The target is the type-2 KH domain of small ribosomal subunit protein uS3 from Cutibacterium acnes. The site covers one face of its β-sheet, the exposed strand along the sheet's edge and the helices beside that strand.

Target sequence: IREWLHKNLERAGLSSIEIERRSERVTIFLYAARPGIVIGRNGAEAERVRGELEKLTGKQIQLNILEVK

The starting binder is an antibody Fv: VH: QVQLVQSGGGVVQPRRSLRLSCAASGFTFSNYTMHWVRQAPGKGLEWVAVIQGGFGNEYYADSVKGRFTVSRDNSKNTLYLQMNSLRAEDTSVYYCARERNRSPHVTIIRWGLDTWGQGTLVTVSS VL: QPVLTQPPSASGSPGQRVTISCSGSSSSKVSNNINWYQQLPGTAPKLLIYSNNKRPSGVPDRFSGSKSGTSASLAISGLQSEDEAVYYCAAADISRRGGWVFGGGTKLTVL

Predicted structure:
């Protein structure tokens, strides 16, 4: 998960990634300097990223995106 | 019209319990992250707890962790705060509030608390 | 723990422009996005500005927000008597999941 996020979202300036795993559920916190790259127009990129992480893990994903300096 | 209507406040003695309710209408309640924020008399706002849409993850302020439990019943469009082991410093007006977000499984940049309930006074008096 | 600092009070006459500052928004312990809330006497807070400078539907354009490097500001132009309220800045707390940090509030008096 971390490796995929760093490779695919490097332009967003990820300062940290926090992951909580429980059974079939993964909750992810992305702290990004440039969150617009993660979010995309009207949130479409964020939903695509969530979908790709579901494919990668076979688990349900909850994604939280915060802007940091 | 988006609305949050609160109930369940009152005067209680220390170490007792109280449950607050927040009834939602005018929006798809299950999609939204919900918060509790309190305000001691004459003081500023203090964040208390959150329950996310989707998985229903719960997070708490250190001052209430282990004593308060946030919960939701999506079938009744109602948010709850169970307050146990109450202390004098818990005396406050308690607000429920809705977080502005796009979907139950994605929280995109914190856009603030766009709808607030009317507030419920809890007084913990020895 | 992170802190957002506001002046405790501000004042202006009707028709004037008033600004309210919020410092500490450059801390690595809070999100870069500042929100502002208006709390009229005896009422719940109302979201006035989000994402530093955006207005929710129904908020008049005489309310504006800005953020530069070390500080955020709320500006109220064309001041009206009904603008007399307490104004809070807020940011997400990076040091804890799901948390909000609020400023201490600024009581605005319309003279």
């Amino acid at each position: 998960i971390r490796e995929w996020l760093h490779k695919n979202l490097e332009r967003a300036g990820l300062s940290s990634i926090e992951i909580e795993r429980r059974s079939e559920r993964v909750t992810i916190f992305l702290y990004a300097a440039r969150p617009g790259i993660v979010i995309g127009r009207n949130g479409a990129e964020a939903e695509r990223v969530r979908g790709e992480l579901e494919k990668l893990t076979g688990k349900q994903i909850q994604l939280n995106i915060l802007e940091v300096k | 019209q988006v609305q949050l209507v609160q109930s369940g406040g009152g005067v209680v003695q220390p170490r007792r319990s109280l449950r607050l309710s927040c009834a939602a209408s005018g929006f798809t309640f299950s999609n939204y992250t919900m918060h509790w924020v309190r305000q001691a008399p004459g003081k500023g706002l203090e964040w208390v707890a959150v329950i996310q849409g989707g998985f229903g993850n719960e997070y708490y302020a250190d001052s209430v962790k282990g004593r308060f439990t946030v919960s939701r019943d999506n079938s009744k469009n109602t948010l709850y705060l169970q307050m146990n082991s109450l202390r004098a410093e818990d005396t406050s007006v308690y607000y429920c509030a809705r977080e502005r977000n796009r979907s139950p499984h994605v929280t995109i940049i914190r856009w603030g608390l766009d709808t607030w309930g009317q507030g419920t006074l809890v007084t913990v008096s020895s | 723990q992170p802190v957002l600092t506001q002046p405790p009070s501000a004042s202006g006459s009707p028709g004037q422009r008033v600004t309210i500052s919020c410092s500490g928004s450059s801390s690595s312990k809070v999100s870069n996005n500042i929100n502002w809330y208006q709390q009229l006497p005896g009422t719940a807070p109302k979201l006035l500005i989000y994402s530093n400078n955006k207005r929710p539907s129904g908020v008049p354009d005489r309310f504006s927000g800005s953020k530069s490097g070390t500080s955020a500001s709320l500006a109220i132009s064309g001041l009206q008597s009904e603008d007399e309220a307490v104004y809070y800045c807020a940011a997400a707390d990076i040091s804890r999941r799901g948390g909000w940090v609020f400023g201490g509030g600024t009581k605005l008096t319309v003279l």

Binder residues and mutations carry HC or LC, for heavy or light chain, and unprefixed residues belong to the target. Numbering is sequential along each chain. Every structure and outcome here comes from prediction, with nothing measured.

In the starting model, CDR-H3 runs along the edge strand, pairing backbone to backbone with L63 and I65. CDR-H2 lies across the sheet near R25, T27 and Q60 to N64. CDR-L1 meets E67, while LC R97 in CDR-L3 forms salt bridges with E18 and E20. Each variant is built on and compared with the baseline, the best design so far.

HC Q52R + HC F55Y is a poorer predicted binder. In the baseline, these CDR-H2 residues work side by side: HC Q52 hydrogen-bonds to N64, and HC F55 rests against R25 and Q60 to Q62. The variant cannot be placed reliably. Arginine may be too long for the space by N64, but the two mutations cannot be separated.

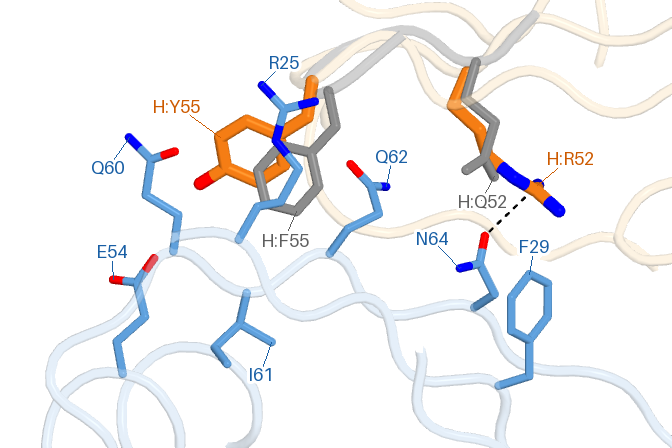
HC Q52R + HC F55Y near target R25, Q62 and N64, with old side chains in gray, new ones in orange and target residues in blue. Here and below, any dashes link polar atoms that lie close in one sampled model; the text goes by what most predictions agree on, which may be fewer bonds.

HC F55W + HC I108A + LC N32D is disfavored by the calculation. The tryptophan extends to V26 but gives up the backbone hydrogen bonds to R25 and Q62, while the alanine in CDR-H3 still touches I39. LC D32 replaces hydrogen bonding to E67 with a nearby negative charge, a plausible source of repulsion. HC Y59 also loses E20, and LC S31 loses E67.

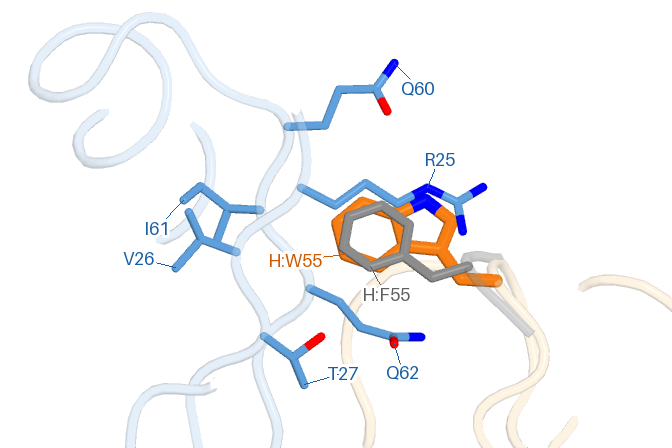
HC F55W beside target R25, V26 and Q60 to Q62.

Predicted affinity is lower for HC Q52G + HC Y59F. Glycine removes the amide that bonds to N64, and phenylalanine removes the hydroxyl that bonds to E20. No dependable pose emerges, so the importance of these CDR-H2 polar groups is only an inference.

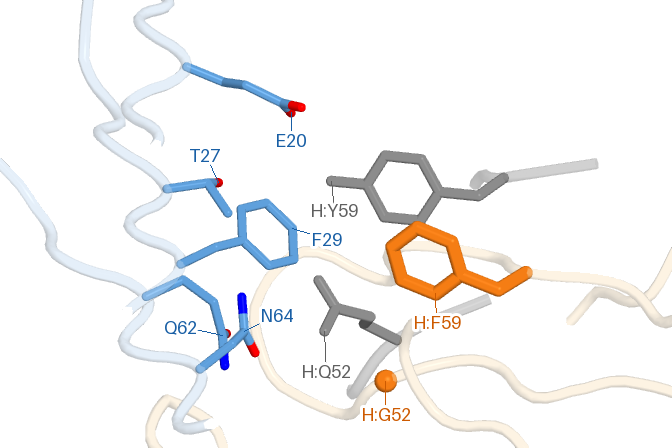
HC Q52G + HC Y59F with target E20, F29 and N64.

LC S26R + LC S31Y underperforms in silico. Within CDR-L1, LC S26 has no consistent target contact, whereas LC S31 hydrogen-bonds to the backbone of E67. A tyrosine may not fit where a serine sits so close to the main chain, though the model is too uncertain to show it.

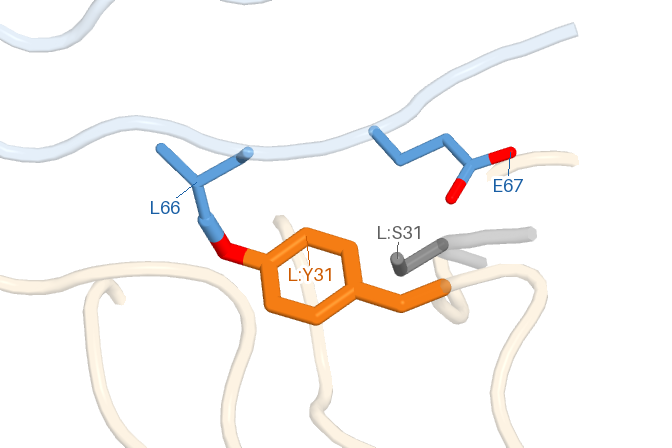
LC S31Y near target L66 and E67.

HC F55Y + HC H105F is a better predicted binder and becomes the baseline. In CDR-H3, HC F105 keeps the histidine's contact with R50 and its pairing with L63, adding a backbone hydrogen bond to Q62. A phenyl ring could suit both the aliphatic stem and the charged tip of that arginine.

HC Y55 stays against R25, Q60 and Q62 but loses its own backbone bond to Q62. Nearby, HC Q52 gains packing with Q62 and HC N57 a bond to R25, while LC S31 releases E67. The credit belongs to the pair.

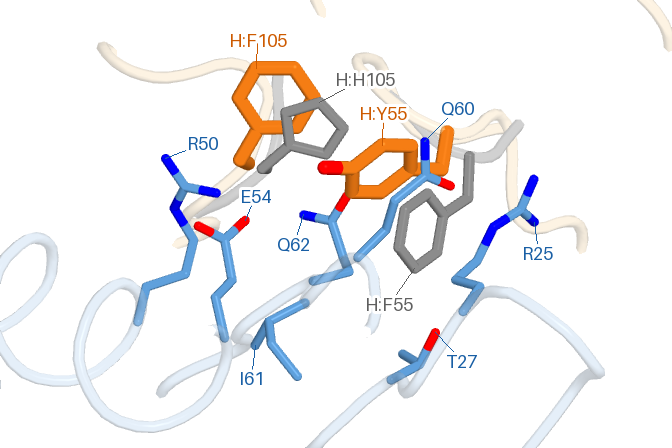
HC F55Y + HC H105F among target R25, R50, Q60 and Q62.

HC Q52L + HC N57D + HC I109L is expected to hurt binding. The leucine in CDR-H2 still touches Q62 but cannot hydrogen-bond to N64. HC D57 keeps the bond to T27 and forms salt bridges with R22 and R25, yet also lies close to the like-charged E20. HC L109 preserves the contacts with I65 and L66. With charges so mixed on this face, the new salt bridges may come at a price.

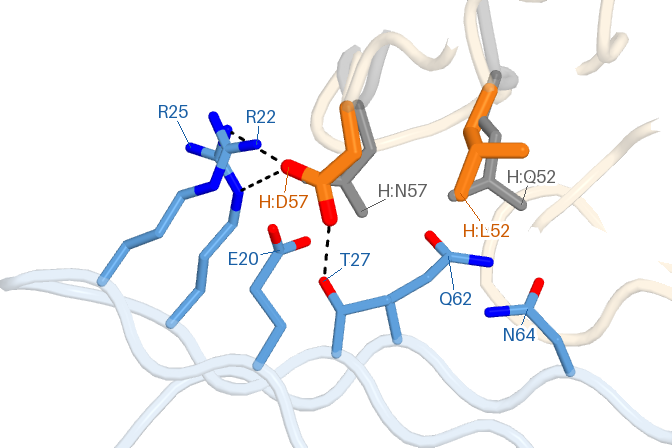
HC Q52L + HC N57D with target E20, R22, R25, Q62 and N64.

Predicted affinity falls sharply with HC G56S + LC N32F. The new CDR-H2 serine merely grazes R25. LC F32 lies against V68 and K69 but loses the asparagine's hydrogen bonding to E67, backbone pairing included. That lost anchor is the visible suspect, although replacing a glycine could also strain its loop.

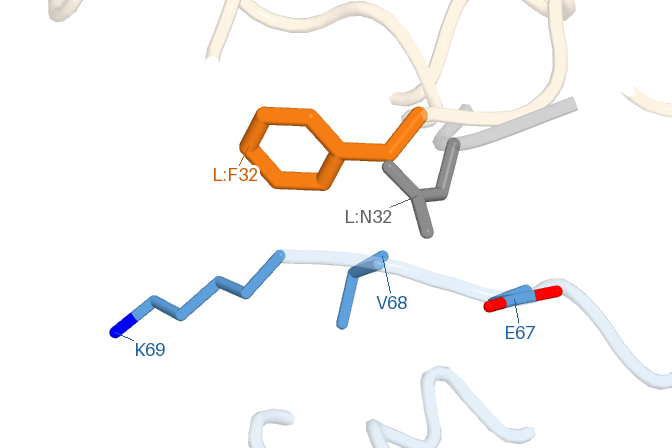
LC N32F beside target E67, V68 and K69.

HC Y55V on its own is a poorer predicted binder. Valine still reaches R25, Q60 and Q62, and even restores the backbone bond to Q62, while HC P104 loses its bond to that residue. The contacts explain little here. A broad ring probably covers these long side chains better than a small branched group can.

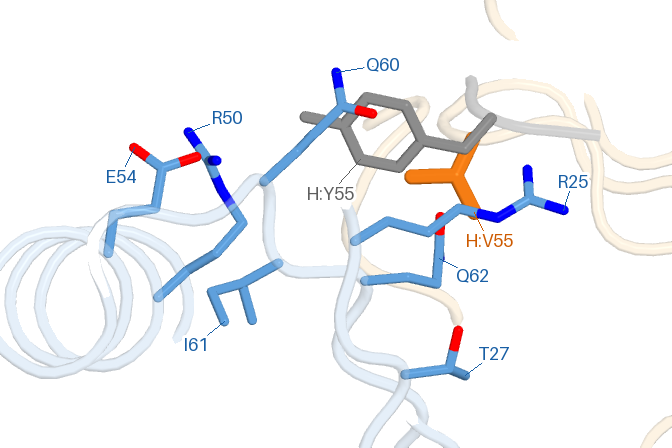
HC Y55V with target R25, Q60 and Q62.

HC I109Y is strongly favored by the calculation and is carried forward. The isoleucine pairs with the backbone of I65 and leans on L66. Tyrosine keeps both interactions while also lying against N64 and hydrogen-bonding to it, and LC S31 regains the backbone of E67.

N64 and L66 project from the same face of the edge strand, one polar and one greasy. A ring tipped with a hydroxyl seems well suited to serving both.

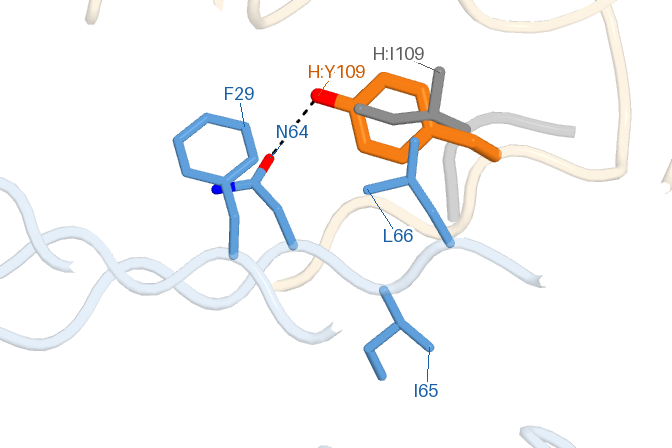
HC I109Y beside target N64, I65 and L66.

HC S103N leaves predicted affinity essentially unchanged. Serine and asparagine at this CDR-H3 position each hydrogen-bond to E47 on the helix, so either small donor appears adequate. The baseline keeps its serine.

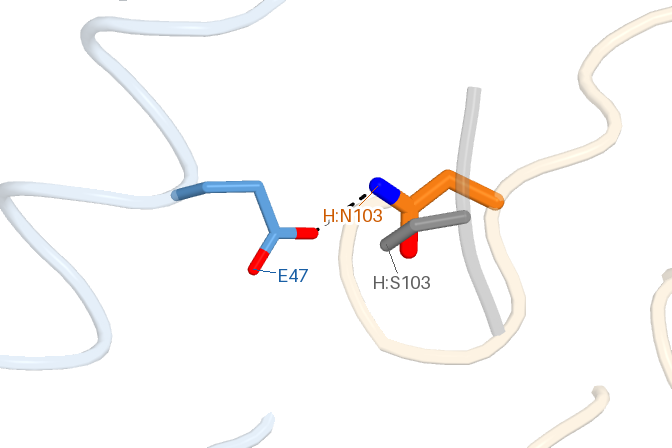
HC S103N next to target E47.

HC N57F + HC T107D + LC G98L underperforms badly in silico. HC F57 trades hydrogen bonds to R25 and T27 for packing across a largely charged patch, and LC L98 in CDR-L3 fills out toward F29. HC D107 maintains the pairing with L63 and I65 but brings a charge into the strand interface. Meanwhile HC Y109 shifts toward I39, losing N64 and its backbone bond with I65. The added packing apparently cannot make up for these losses.

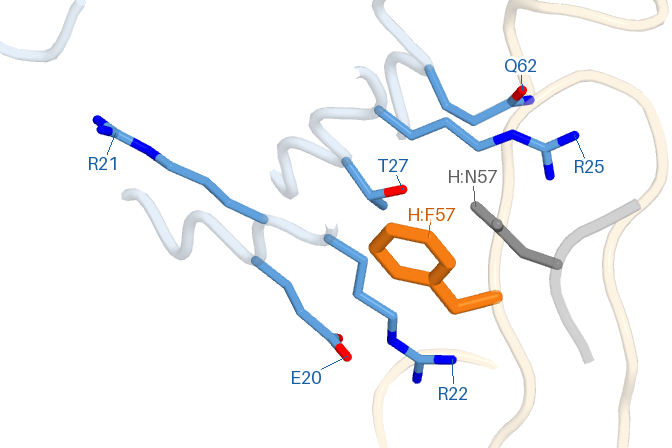
HC N57F among target E20, R22, R25 and T27.

HC Q52N + HC T107N is a much poorer predicted binder. Shortened by one carbon, the CDR-H2 amide no longer reaches N64 and only brushes Q62. HC N107 retains the strand pairing, bonds to Q62 and touches N64, evidently without compensating. Reach may matter as much as chemistry at HC 52, though the CDR-H3 mutation could be costly too.

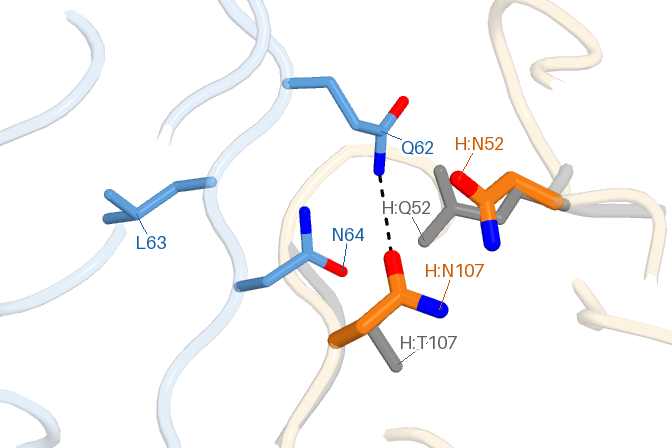
HC Q52N + HC T107N with target Q62, L63 and N64.

The calculation disfavors HC I108L + HC Y109F + LC I94L. Both leucines add contact: HC L108 touches I65 as well as I39, and LC L94 touches L66 as well as Y31 and V68. HC F109 still covers N64 and L66, but its hydrogen bonds to N64 and the I65 backbone are gone. This hints that the hydroxyl matters, without isolating it.

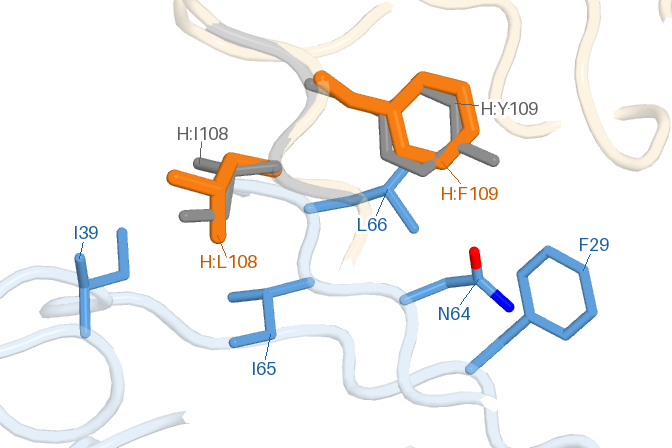
HC I108L + HC Y109F near target I39 and N64 to L66.

HC Y109L alone gives a far lower predicted affinity. Leucine keeps the backbone pairing with I65 but abandons N64 and L66 for P35 and I39. LC S31 also loses E67, and LC R97 some of its contact with E18. Together with the earlier gain over isoleucine, this argues that hydrophobic bulk is no substitute for tyrosine here.

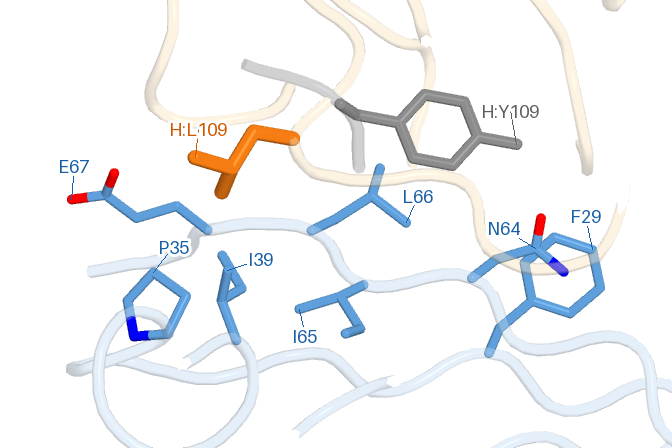
HC Y109L with target P35, I39, N64 and L66.

HC S103Y + HC I108R + HC Y109R is expected to hurt binding severely. It puts a large ring in place of the small donor to E47, and positive charges in place of the residues covering I39 and L66. Charge beside those nonpolar groups is a likely problem, but the prediction settles on no trustworthy arrangement.

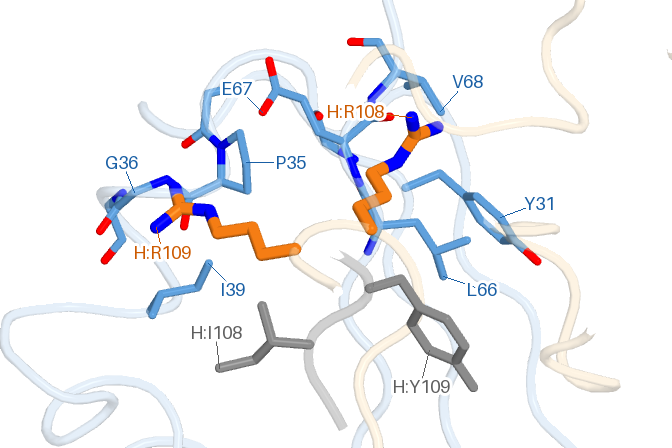
HC I108R + HC Y109R, laid onto the baseline's pose, near target P35, I39 and L66.

HC G53E + HC Y55I + LC G98S is heavily disfavored by the calculation. In the baseline, the glycines only skim the target, HC G53 at Q62 and LC G98 at F29. Side chains there might crowd the interface or distort the loops, and the ring against R25 is removed as well. Without a credible pose, the cause stays open.

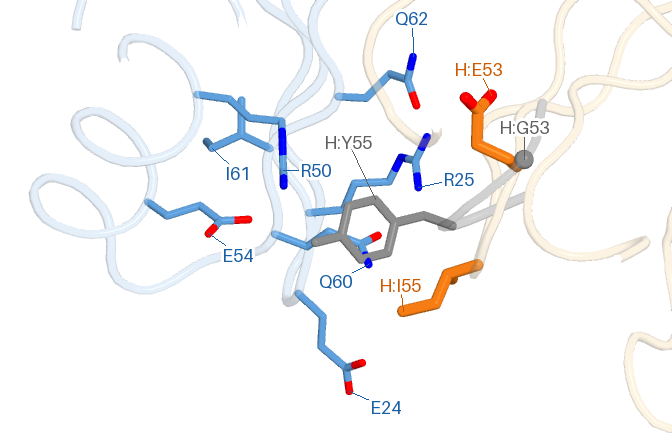
HC G53E + HC Y55I near target R25 and Q60 to Q62.

HC Y55F + HC S103N + HC T107I outperforms the baseline in silico and replaces it. HC F55 keeps the backbone bond to R25 and spans Q60 to Q62, HC N103 holds E47, and HC I107 preserves the pairing with L63 and I65. HC Q52 now hydrogen-bonds to Q62, while HC N57 loses its bond to R25 and HC F105 its bond to Q62.

Since HC S103N is neutral alone, the gain more likely comes from one or both of the others. Isoleucine is β-branched and favors an extended backbone, which may steady the pairing, whereas aspartate and asparagine are poor strand formers.

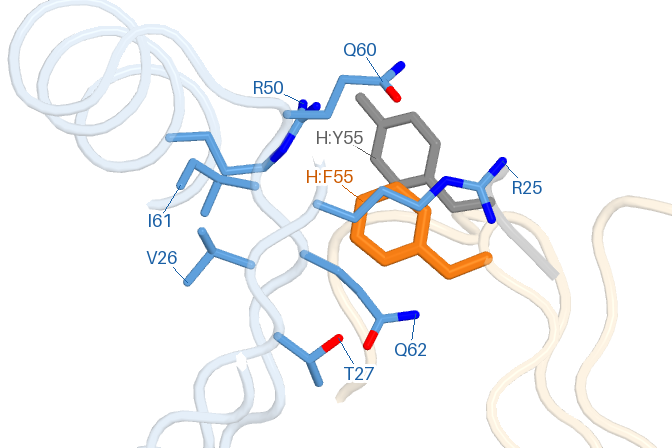
HC Y55F against target R25 and Q60 to Q62.

HC V106I makes no appreciable difference to predicted binding. This CDR-H3 valine rests on A46, and isoleucine extends the contact to E47. An extra methylene beside a charged residue probably offers little, and the valine stays.

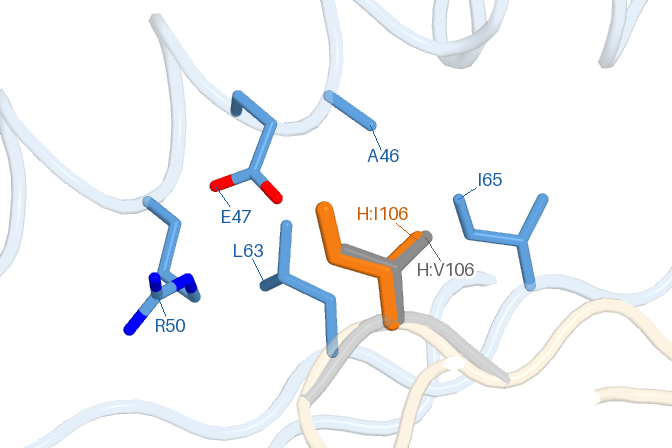
HC V106I near target A46 and E47.

The best design overall carries HC S103N + HC H105F + HC T107I + HC I109Y, all in CDR-H3, with HC 55 back at its original phenylalanine. Its interface is modelled with confidence, and it is a far better predicted binder than the start.

Final sequence: VH: QVQLVQSGGGVVQPRRSLRLSCAASGFTFSNYTMHWVRQAPGKGLEWVAVIQGGFGNEYYADSVKGRFTVSRDNSKNTLYLQMNSLRAEDTSVYYCARERNRNPFVIIYRWGLDTWGQGTLVTVSS VL: QPVLTQPPSASGSPGQRVTISCSGSSSSKVSNNINWYQQLPGTAPKLLIYSNNKRPSGVPDRFSGSKSGTSASLAISGLQSEDEAVYYCAAADISRRGGWVFGGGTKLTVL

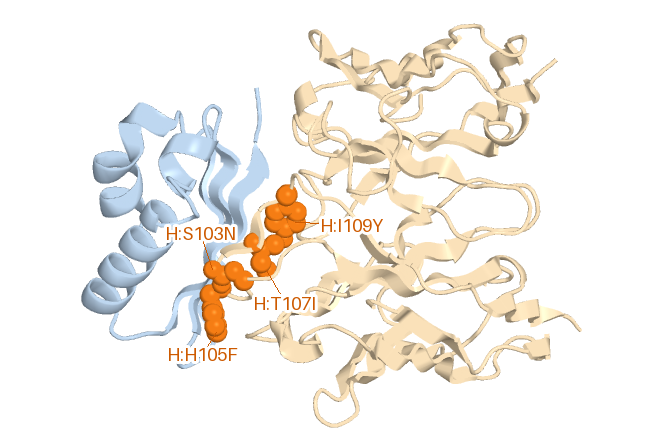
The final complex, with the target in pale blue, the binder in pale orange and side chains that differ from the start as orange spheres.

The predictions favor a binder that extends the target's sheet along L63 and I65 and matches the side chains on either side. The clearest preference is for tyrosine at HC 109, covering L66 while hydrogen-bonding to N64. The best model also has phenylalanine at HC 105 against R50 and isoleucine at HC 107, though neither is tested alone. Aliphatic residues at HC 106 and HC 108 meet A46 and I39, and a small donor at HC 103 serves E47.

Across the sheet, the calculations favor phenylalanine or tyrosine at HC 55, and every variant that replaces HC Q52 fares worse, albeit always with other mutations. The favored designs keep neutral polar groups at HC N57, HC Y59 and LC S31 to N33 for T27, E20 and E67, with LC R97 facing E18 and E20.

The predictions discourage acidic residues beside E20 or E67, charges along the paired strand, and aliphatic replacements for the rings at HC 55 and HC 109. They also give little reward for extra packing when it comes at the expense of a well-placed hydrogen bond.